The target was an ABC transporter domain-containing protein from Bacteroidota. Its site combined hydrophobic side chains on helices and loops with several charged groups, and the starting minibinder, 71 residues long, met it mainly through helices 3 and 4. All structures and outcomes described here were predicted computationally rather than measured.

Target sequence: MTLVVETRALKFTYQKDVVFSYSDITLNQGDVLFVLGRSGSGKSTLLNLLAGFLTPLSGEIVINGTLLQQLSPSKRDVFRGRNIGIVFQKNVFLRSVSIWENLKWAAYAADVSFDAAHAEFLLEKLGISEKKHKKPHQLSQGEQQRGSIARALVNRPKLVLADEPTSALDDENALEVIDLLKSTALQQNASLVVVTHDRRIVNSDDAVYHVSQ

Starting binder: DKVQEYLEQLKELADEKEPQYKEVVKKIEKAVENNDAEKAIKILILSGEAFDPEFVEVFVDLAEEMIKQQQ

Here is the predicted structure of the unmutated complex.
């Protein structure tokens, strides 16, 4: 049993307005956690704290054995690129190059050797192998989301964070995308945290974390 | 120069945002000063997901223009 996410007594504030307080989180390798809450409750803030984009006011965040607060900003950026895969609701791609080249850049930016066989496997599992040499605008919204999942997993991260990964998709695509995200993360023994308000994708036996103020 | 225009747009967008926007703009500005398109792309990939869509769109435009100018 290997701890991937461990938080303790987390608090955060943007400009001394509202202080967000988060119950402690413990996730082991292969765990899946859905983070639910009302708009403005701090769901995305929690995700950004776990990703190391935000520094907590107090408390600790340990990802894969590393205390995020001890890393310099530049080391934290590289740590994130190697250890944390991120799927956002709005996809950010280099538009002038193919999906395949976007995957190569994700590895290069993190100083990770690009594993072409792994990248091919991801695209095949996600059903977009035929599109690997297409530019982002040549893909449907659902295909772009699958490309974003491939990019998030290409460096074999220990943690995958997804922010509203299905909210813009119709019912069929939403269920398909979440199933692919879960199965692909689990195959790599990654832990998965999904921030969402989309009830279509949360089953009664899923682990749920409620964010409330 | 288009790269400089995009850089000024990023600076304007950052003035109204959280402090980490100014921090990333400093890194982008240094990459531009050094004519280092690869550095700009790495910053975008490692940090771009933290920023709002309008900022990221201009940042992508900047990075891609730097690549284009090096051809």

Mutations were always in the binder, and the contact partners named for them belong to the target.

## Trial 1

Glu38→Ile replaced a helix 3 residue that lay against Trp105 and Tyr108 and hydrogen-bonded to the latter. The ranking held steady, and the starting design remained the running best. Isoleucine retained only the Tyr108 packing, suggesting that the hydrogen bond was dispensable.

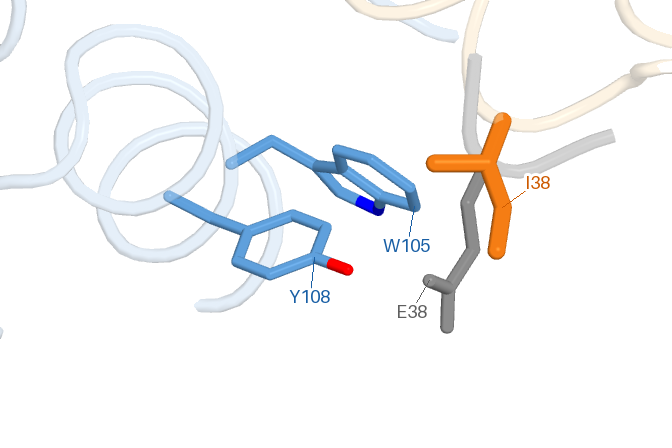
Glu38→Ile beside Trp105 and Tyr108, with the old side chain gray, the new one orange and target residues blue. These views use one predicted model apiece and draw its polar contacts as dashes; a bond that most other predictions lack is treated as absent in the text.

## Trial 2

Glu38→Met + Leu46→Phe also altered a helix 3 leucine that contacted Asp77 and Ala109 and made a backbone hydrogen bond to Arg80. The pair ranked lower. Methionine still met both aromatic rings and phenylalanine reached Gly81, but both hydrogen bonds disappeared. The bulkier phenylalanine may have fitted poorly, though it was not tested alone.

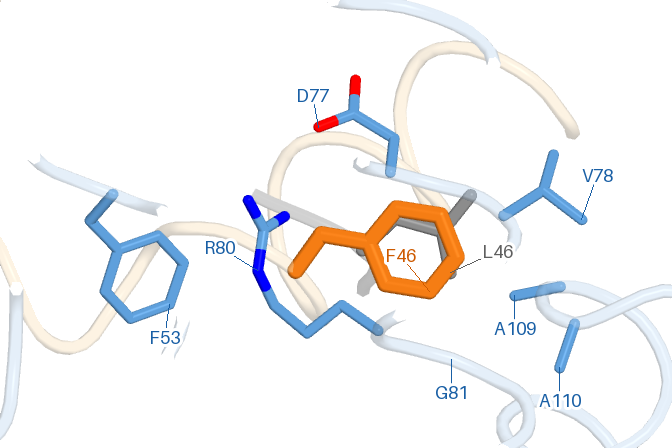
Leu46→Phe near target Asp77, Arg80, Gly81 and Ala109.

## Trial 3

Glu38→Pro + Glu49→Pro + Glu64→Leu removed three glutamates, including Glu49's salt bridge to Arg151 and Glu64's hydrogen bonds to Arg95 and Ser96. A predicted loss followed. Pro49 kept a contact with Phe88, while Pro38 and Leu64 only grazed the target. Prolines, lacking a backbone NH, may also have strained helix 3.

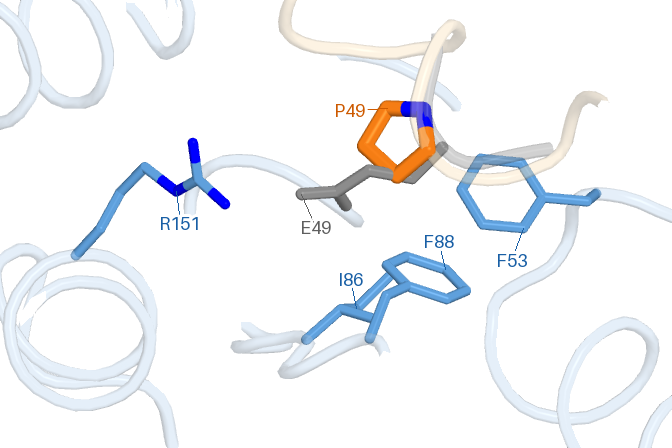
Glu49→Pro near target Phe88 and Arg151.

## Trial 4

Ala50→Gly deleted a helix 3 methyl group that rested on Phe53. The variant ranked higher and became the running best. Glycine merely brushed Phe53 and Phe88, so the contacts did not explain the gain; greater backbone freedom was one possibility.

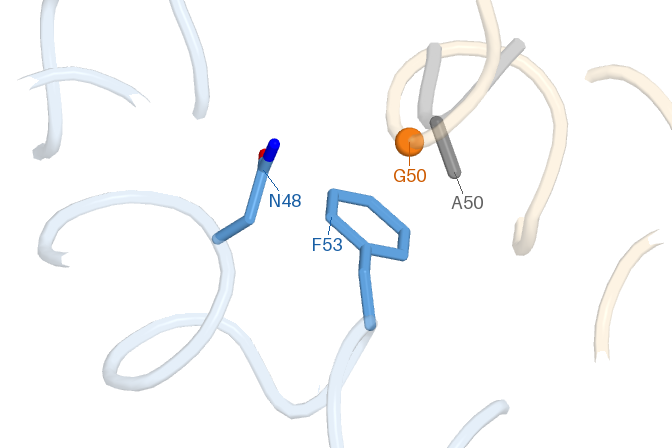
Ala50→Gly beside target Asn48 and Phe53.

## Trial 5

Glu49→His exchanged the acidic partner of Arg151 for a ring. The ranking was essentially unchanged, and the mutation was not kept. Histidine packed against Phe88 and Val92, which perhaps offset the missing salt bridge.

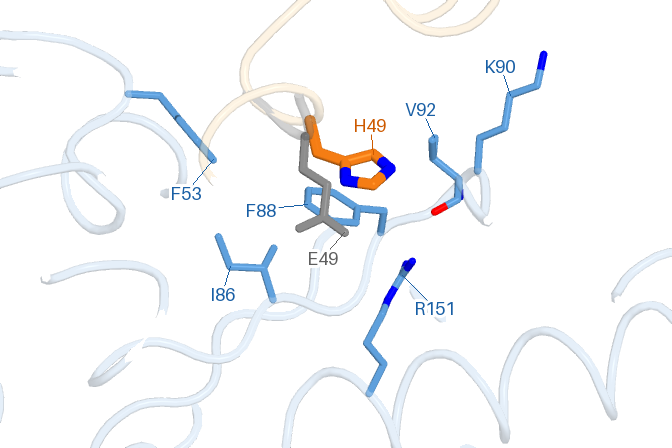
Glu49→His near target Phe88, Val92 and Arg151.

## Trial 6

Lys27→Arg + Val60→Ile changed the helix 2 residue paired with Asp77 and a helix 4 residue lying against Arg95. This brought a predicted gain and a new running best. Both interactions persisted, and binder Glu49 now touched Ile86. Arginine's broad charged group or isoleucine's extra carbon may have improved the fit.

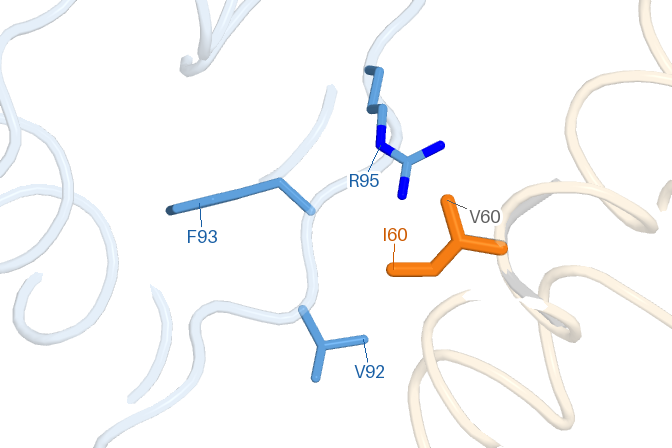
Val60→Ile near target Val92, Phe93 and Arg95.

## Trial 7

Ile45→Arg + Leu46→Phe + Ser47→Phe rebuilt part of helix 3. Ile45 had contacted Trp105 and Ala109, Leu46 had met Asp77, Arg80, Ala109 and Ala110, and Ser47 had only skimmed the surface. The predicted loss was large. The binder shifted, Phe46 moved to Phe53, and the other new side chains made only glancing contacts. Added charge and bulk probably disrupted this closely fitted patch.

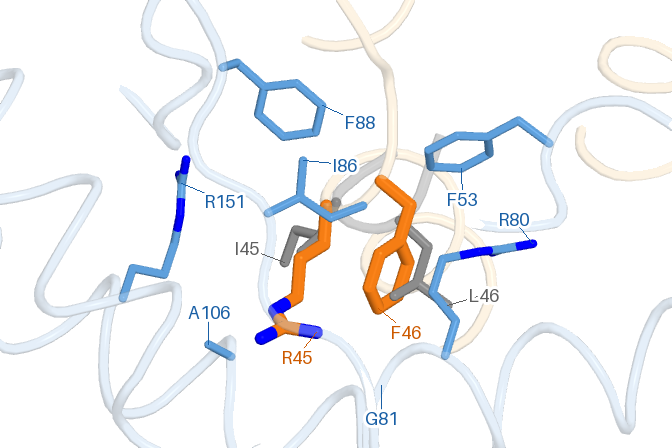
Ile45→Arg + Leu46→Phe near target Phe53, Arg80 and Phe88, with the old binder superimposed on the variant's pose.

## Trial 8

Glu49→Trp + Gly50→Gln + Glu64→Trp replaced the Arg151 salt bridge, the glycine near Phe53 and the hydrogen bonds to Arg95 and Ser96. The variant ranked level with the running best and was set aside. Trp49 spread across Phe88, Val92, Phe93, Leu94 and Arg151, Gln50 met Phe53, and Trp64 reached Ser96, Val97 and Trp105. This packing may have balanced the lost polar bonds and the contacts surrendered by binder Glu38, Leu44 and Ile60.

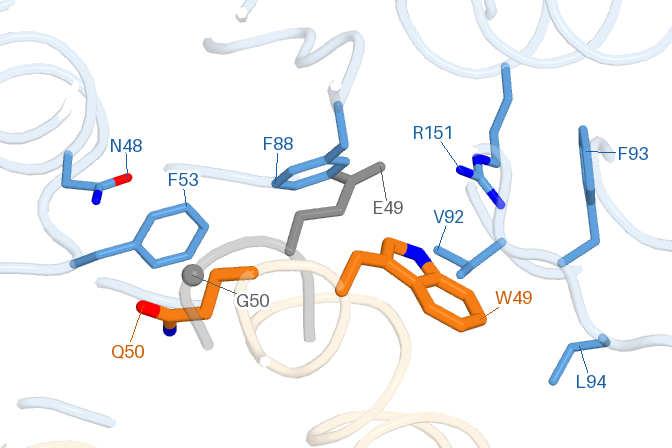
Glu49→Trp + Gly50→Gln near target Phe53, Phe88, Val92 and Leu94.

## Trial 9

Glu18→Arg + Lys42→Phe + Leu46→Ala altered a loop residue touching Tyr14, a helix 3 lysine lying along Tyr108 and Ala109, and the leucine beside Asp77. It ranked far lower. Arg18 found no stable partner, Phe42 kept only Ala109, and Ala46 scarcely reached Arg80. Binder Glu38 also left Tyr108, so thinner packing along helix 3 was a plausible cause.

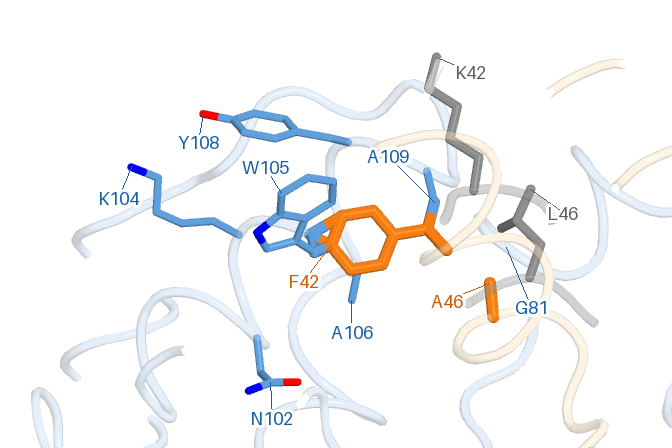
Lys42→Phe + Leu46→Ala near target Trp105, Tyr108 and Ala109.

## Trial 10

Glu38→Tyr + Ile41→Ser + Glu64→His changed two hydrogen-bonding glutamates and a helix 3 isoleucine set against Leu94 and Trp105. A large predicted loss resulted. Tyr38 contacted only Trp105, and His64 only Ser96. Ser41 kept both neighbours, but a small polar group probably suited them poorly, although its share of the loss was unresolved.

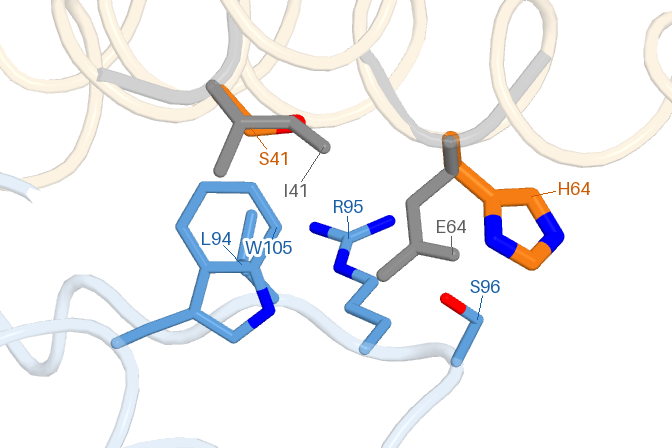
Ile41→Ser + Glu64→His near target Leu94, Arg95, Ser96 and Trp105.

## Trial 11

Lys42→Arg kept the positive charge on the residue packed against Tyr108 and Ala109. The design ranked lower. Arginine gained a salt bridge to Asp111 and hydrogen bonds to the backbone of Tyr108 and Ala109, but stopped packing on Tyr108. That packing apparently mattered more than the added polar bonds.

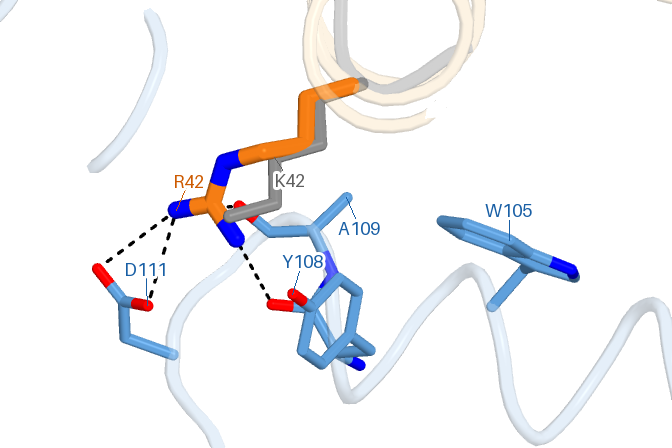
Lys42→Arg near target Tyr108, Ala109 and Asp111.

## Trial 12

Gly50→Ala restored the methyl group where glycine had lightly touched Asn48 and Phe53. The result was a predicted loss, consistent with trial 4. Alanine regained Phe53 while binder Glu49 lost it, hinting at a local rearrangement. Simple crowding was an unlikely explanation, since glutamine had been tolerated in trial 8.

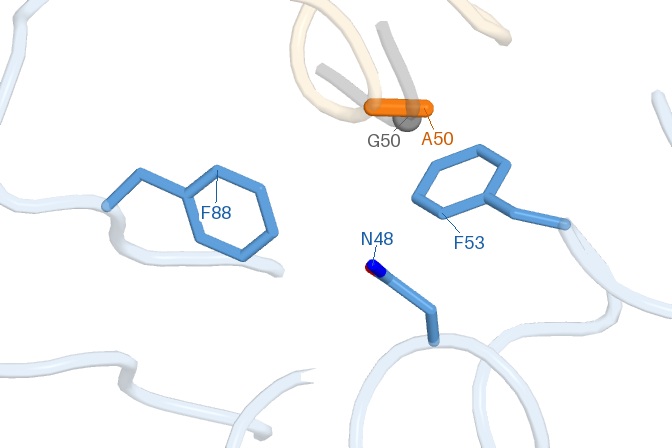
Gly50→Ala near target Asn48, Phe53 and Phe88.

## Trial 13

Gln20→His + Ala37→Val + Ser47→Asn involved loosely engaged positions. Gln20, on helix 2, had grazed Phe53 and Leu54, Ala37 had no lasting contact, and Ser47 had brushed Phe53, Asp77 and Arg80. The combination ranked higher and became the running best. His20 packed against Phe53 and Asn47 hydrogen-bonded to Asp77, while Val37 remained unengaged. Binder Glu18 and Glu23 picked up Leu54 and Pro73, respectively, so a broader interface probably contributed.

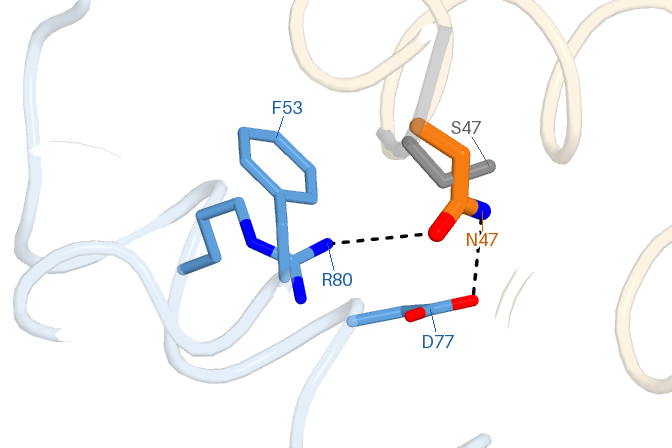
Ser47→Asn near target Phe53, Asp77 and Arg80.

## Trial 14

Glu49→His + Val56→Thr + Asp61→Asn removed salt bridges to Arg151 and Arg95 and made the helix 4 contact with Val92 more polar. The variant ranked much lower. His49 and Thr56 both met Val92, and Asn61 hydrogen-bonded to Arg95, but binder Glu38, Ile41 and Leu44 each lost a packing partner. Losing both charge pairs may have loosened the interface.

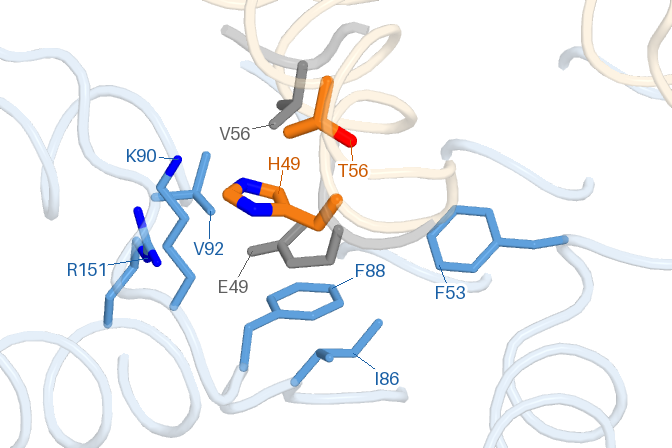
Glu49→His + Val56→Thr near target Phe88, Val92 and Arg151.

## Trial 15

Glu49→His + Val56→Thr + Ala63→Val again changed the partners of Arg151 and Val92, this time with a helix 4 alanine that had no steady contact. There was no clear predicted change, and the running best stood. His49 packed widely and hydrogen-bonded to Arg151, while Thr56 and Val63 grazed Val92 and Leu94, respectively. The contrast with trial 14 implicated Asp61's charge, although Val63 could have compensated here.

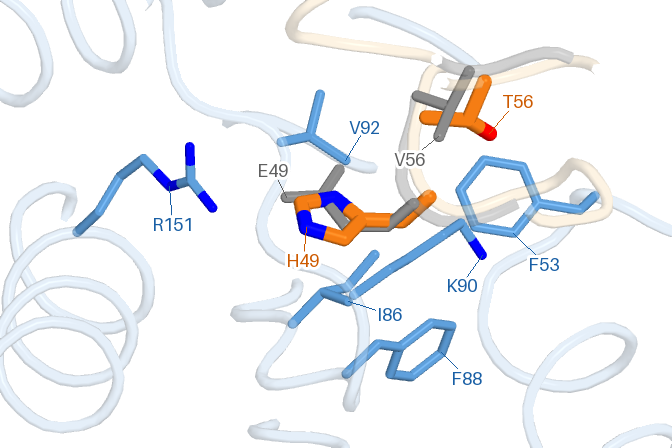
Glu49→His + Val56→Thr among target Phe53, Ile86, Val92 and Arg151.

## Trial 16

Ile45→Lys + Gly50→Leu + Glu64→Arg replaced the isoleucine on Ala109, the glycine near Phe53 and the glutamate bonded to Arg95 and Ser96. The predicted loss was large, and the binder could not be placed reliably. Without dependable contacts, a charge against nonpolar Ala109 and repulsion from Arg95 remained only possible explanations.

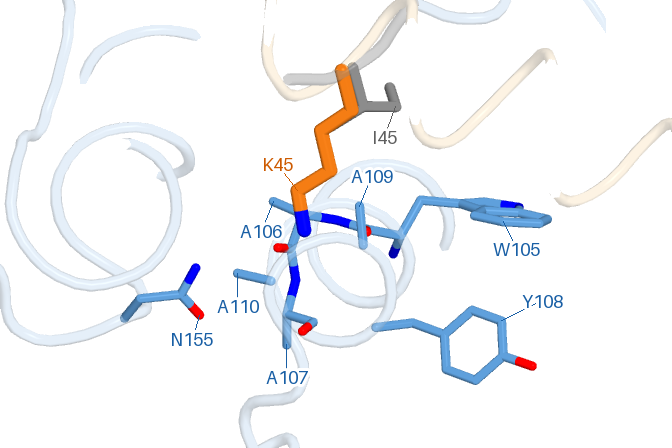
Ile45→Lys near target Trp105, Tyr108 and Ala109, with the variant overlaid on the running best's pose.

## What the predictions favored

The best design came from trial 13 and carried Gln20→His + Lys27→Arg + Ala37→Val + Ser47→Asn + Ala50→Gly + Val60→Ile. It ranked far higher than the start, with a confidently predicted interface.

Final binder: DKVQEYLEQLKELADEKEPHYKEVVKRIEKAVENNDVEKAIKILILNGEGFDPEFVEVFIDLAEEMIKQQQ

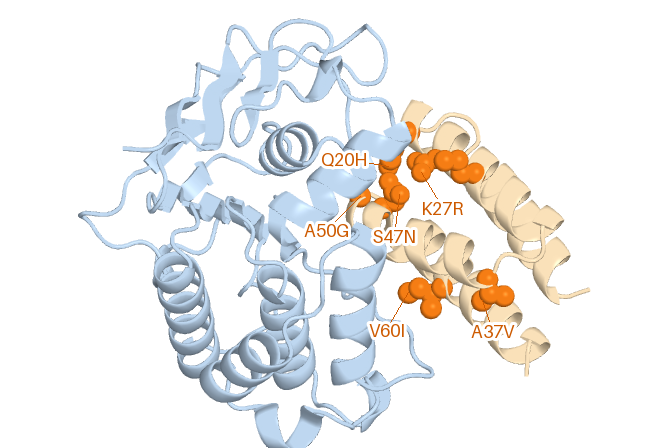
The final complex, with the target pale blue, the binder pale orange and side chains differing from the start as orange spheres.

The predictions favored aliphatic side chains at binder positions 41, 45 and 46, facing the target's Leu94, Trp105 and Ala109, with Lys42 along Tyr108. Around them, the best design presented Arg27 and Asn47 to Asp77, His20 to Phe53, and Ile60 and the acidic Glu57, Asp61 and Glu64 to Arg95. Glycine was preferred to alanine at position 50, while position 38 accepted isoleucine and position 49 histidine.

Arginine at position 42 was disfavored on its own. On the weaker evidence of combined mutations, the predictions also argued against positive charge at 45, phenylalanine or alanine at 46, serine at 41, loss of charge at 61 and prolines within helix 3.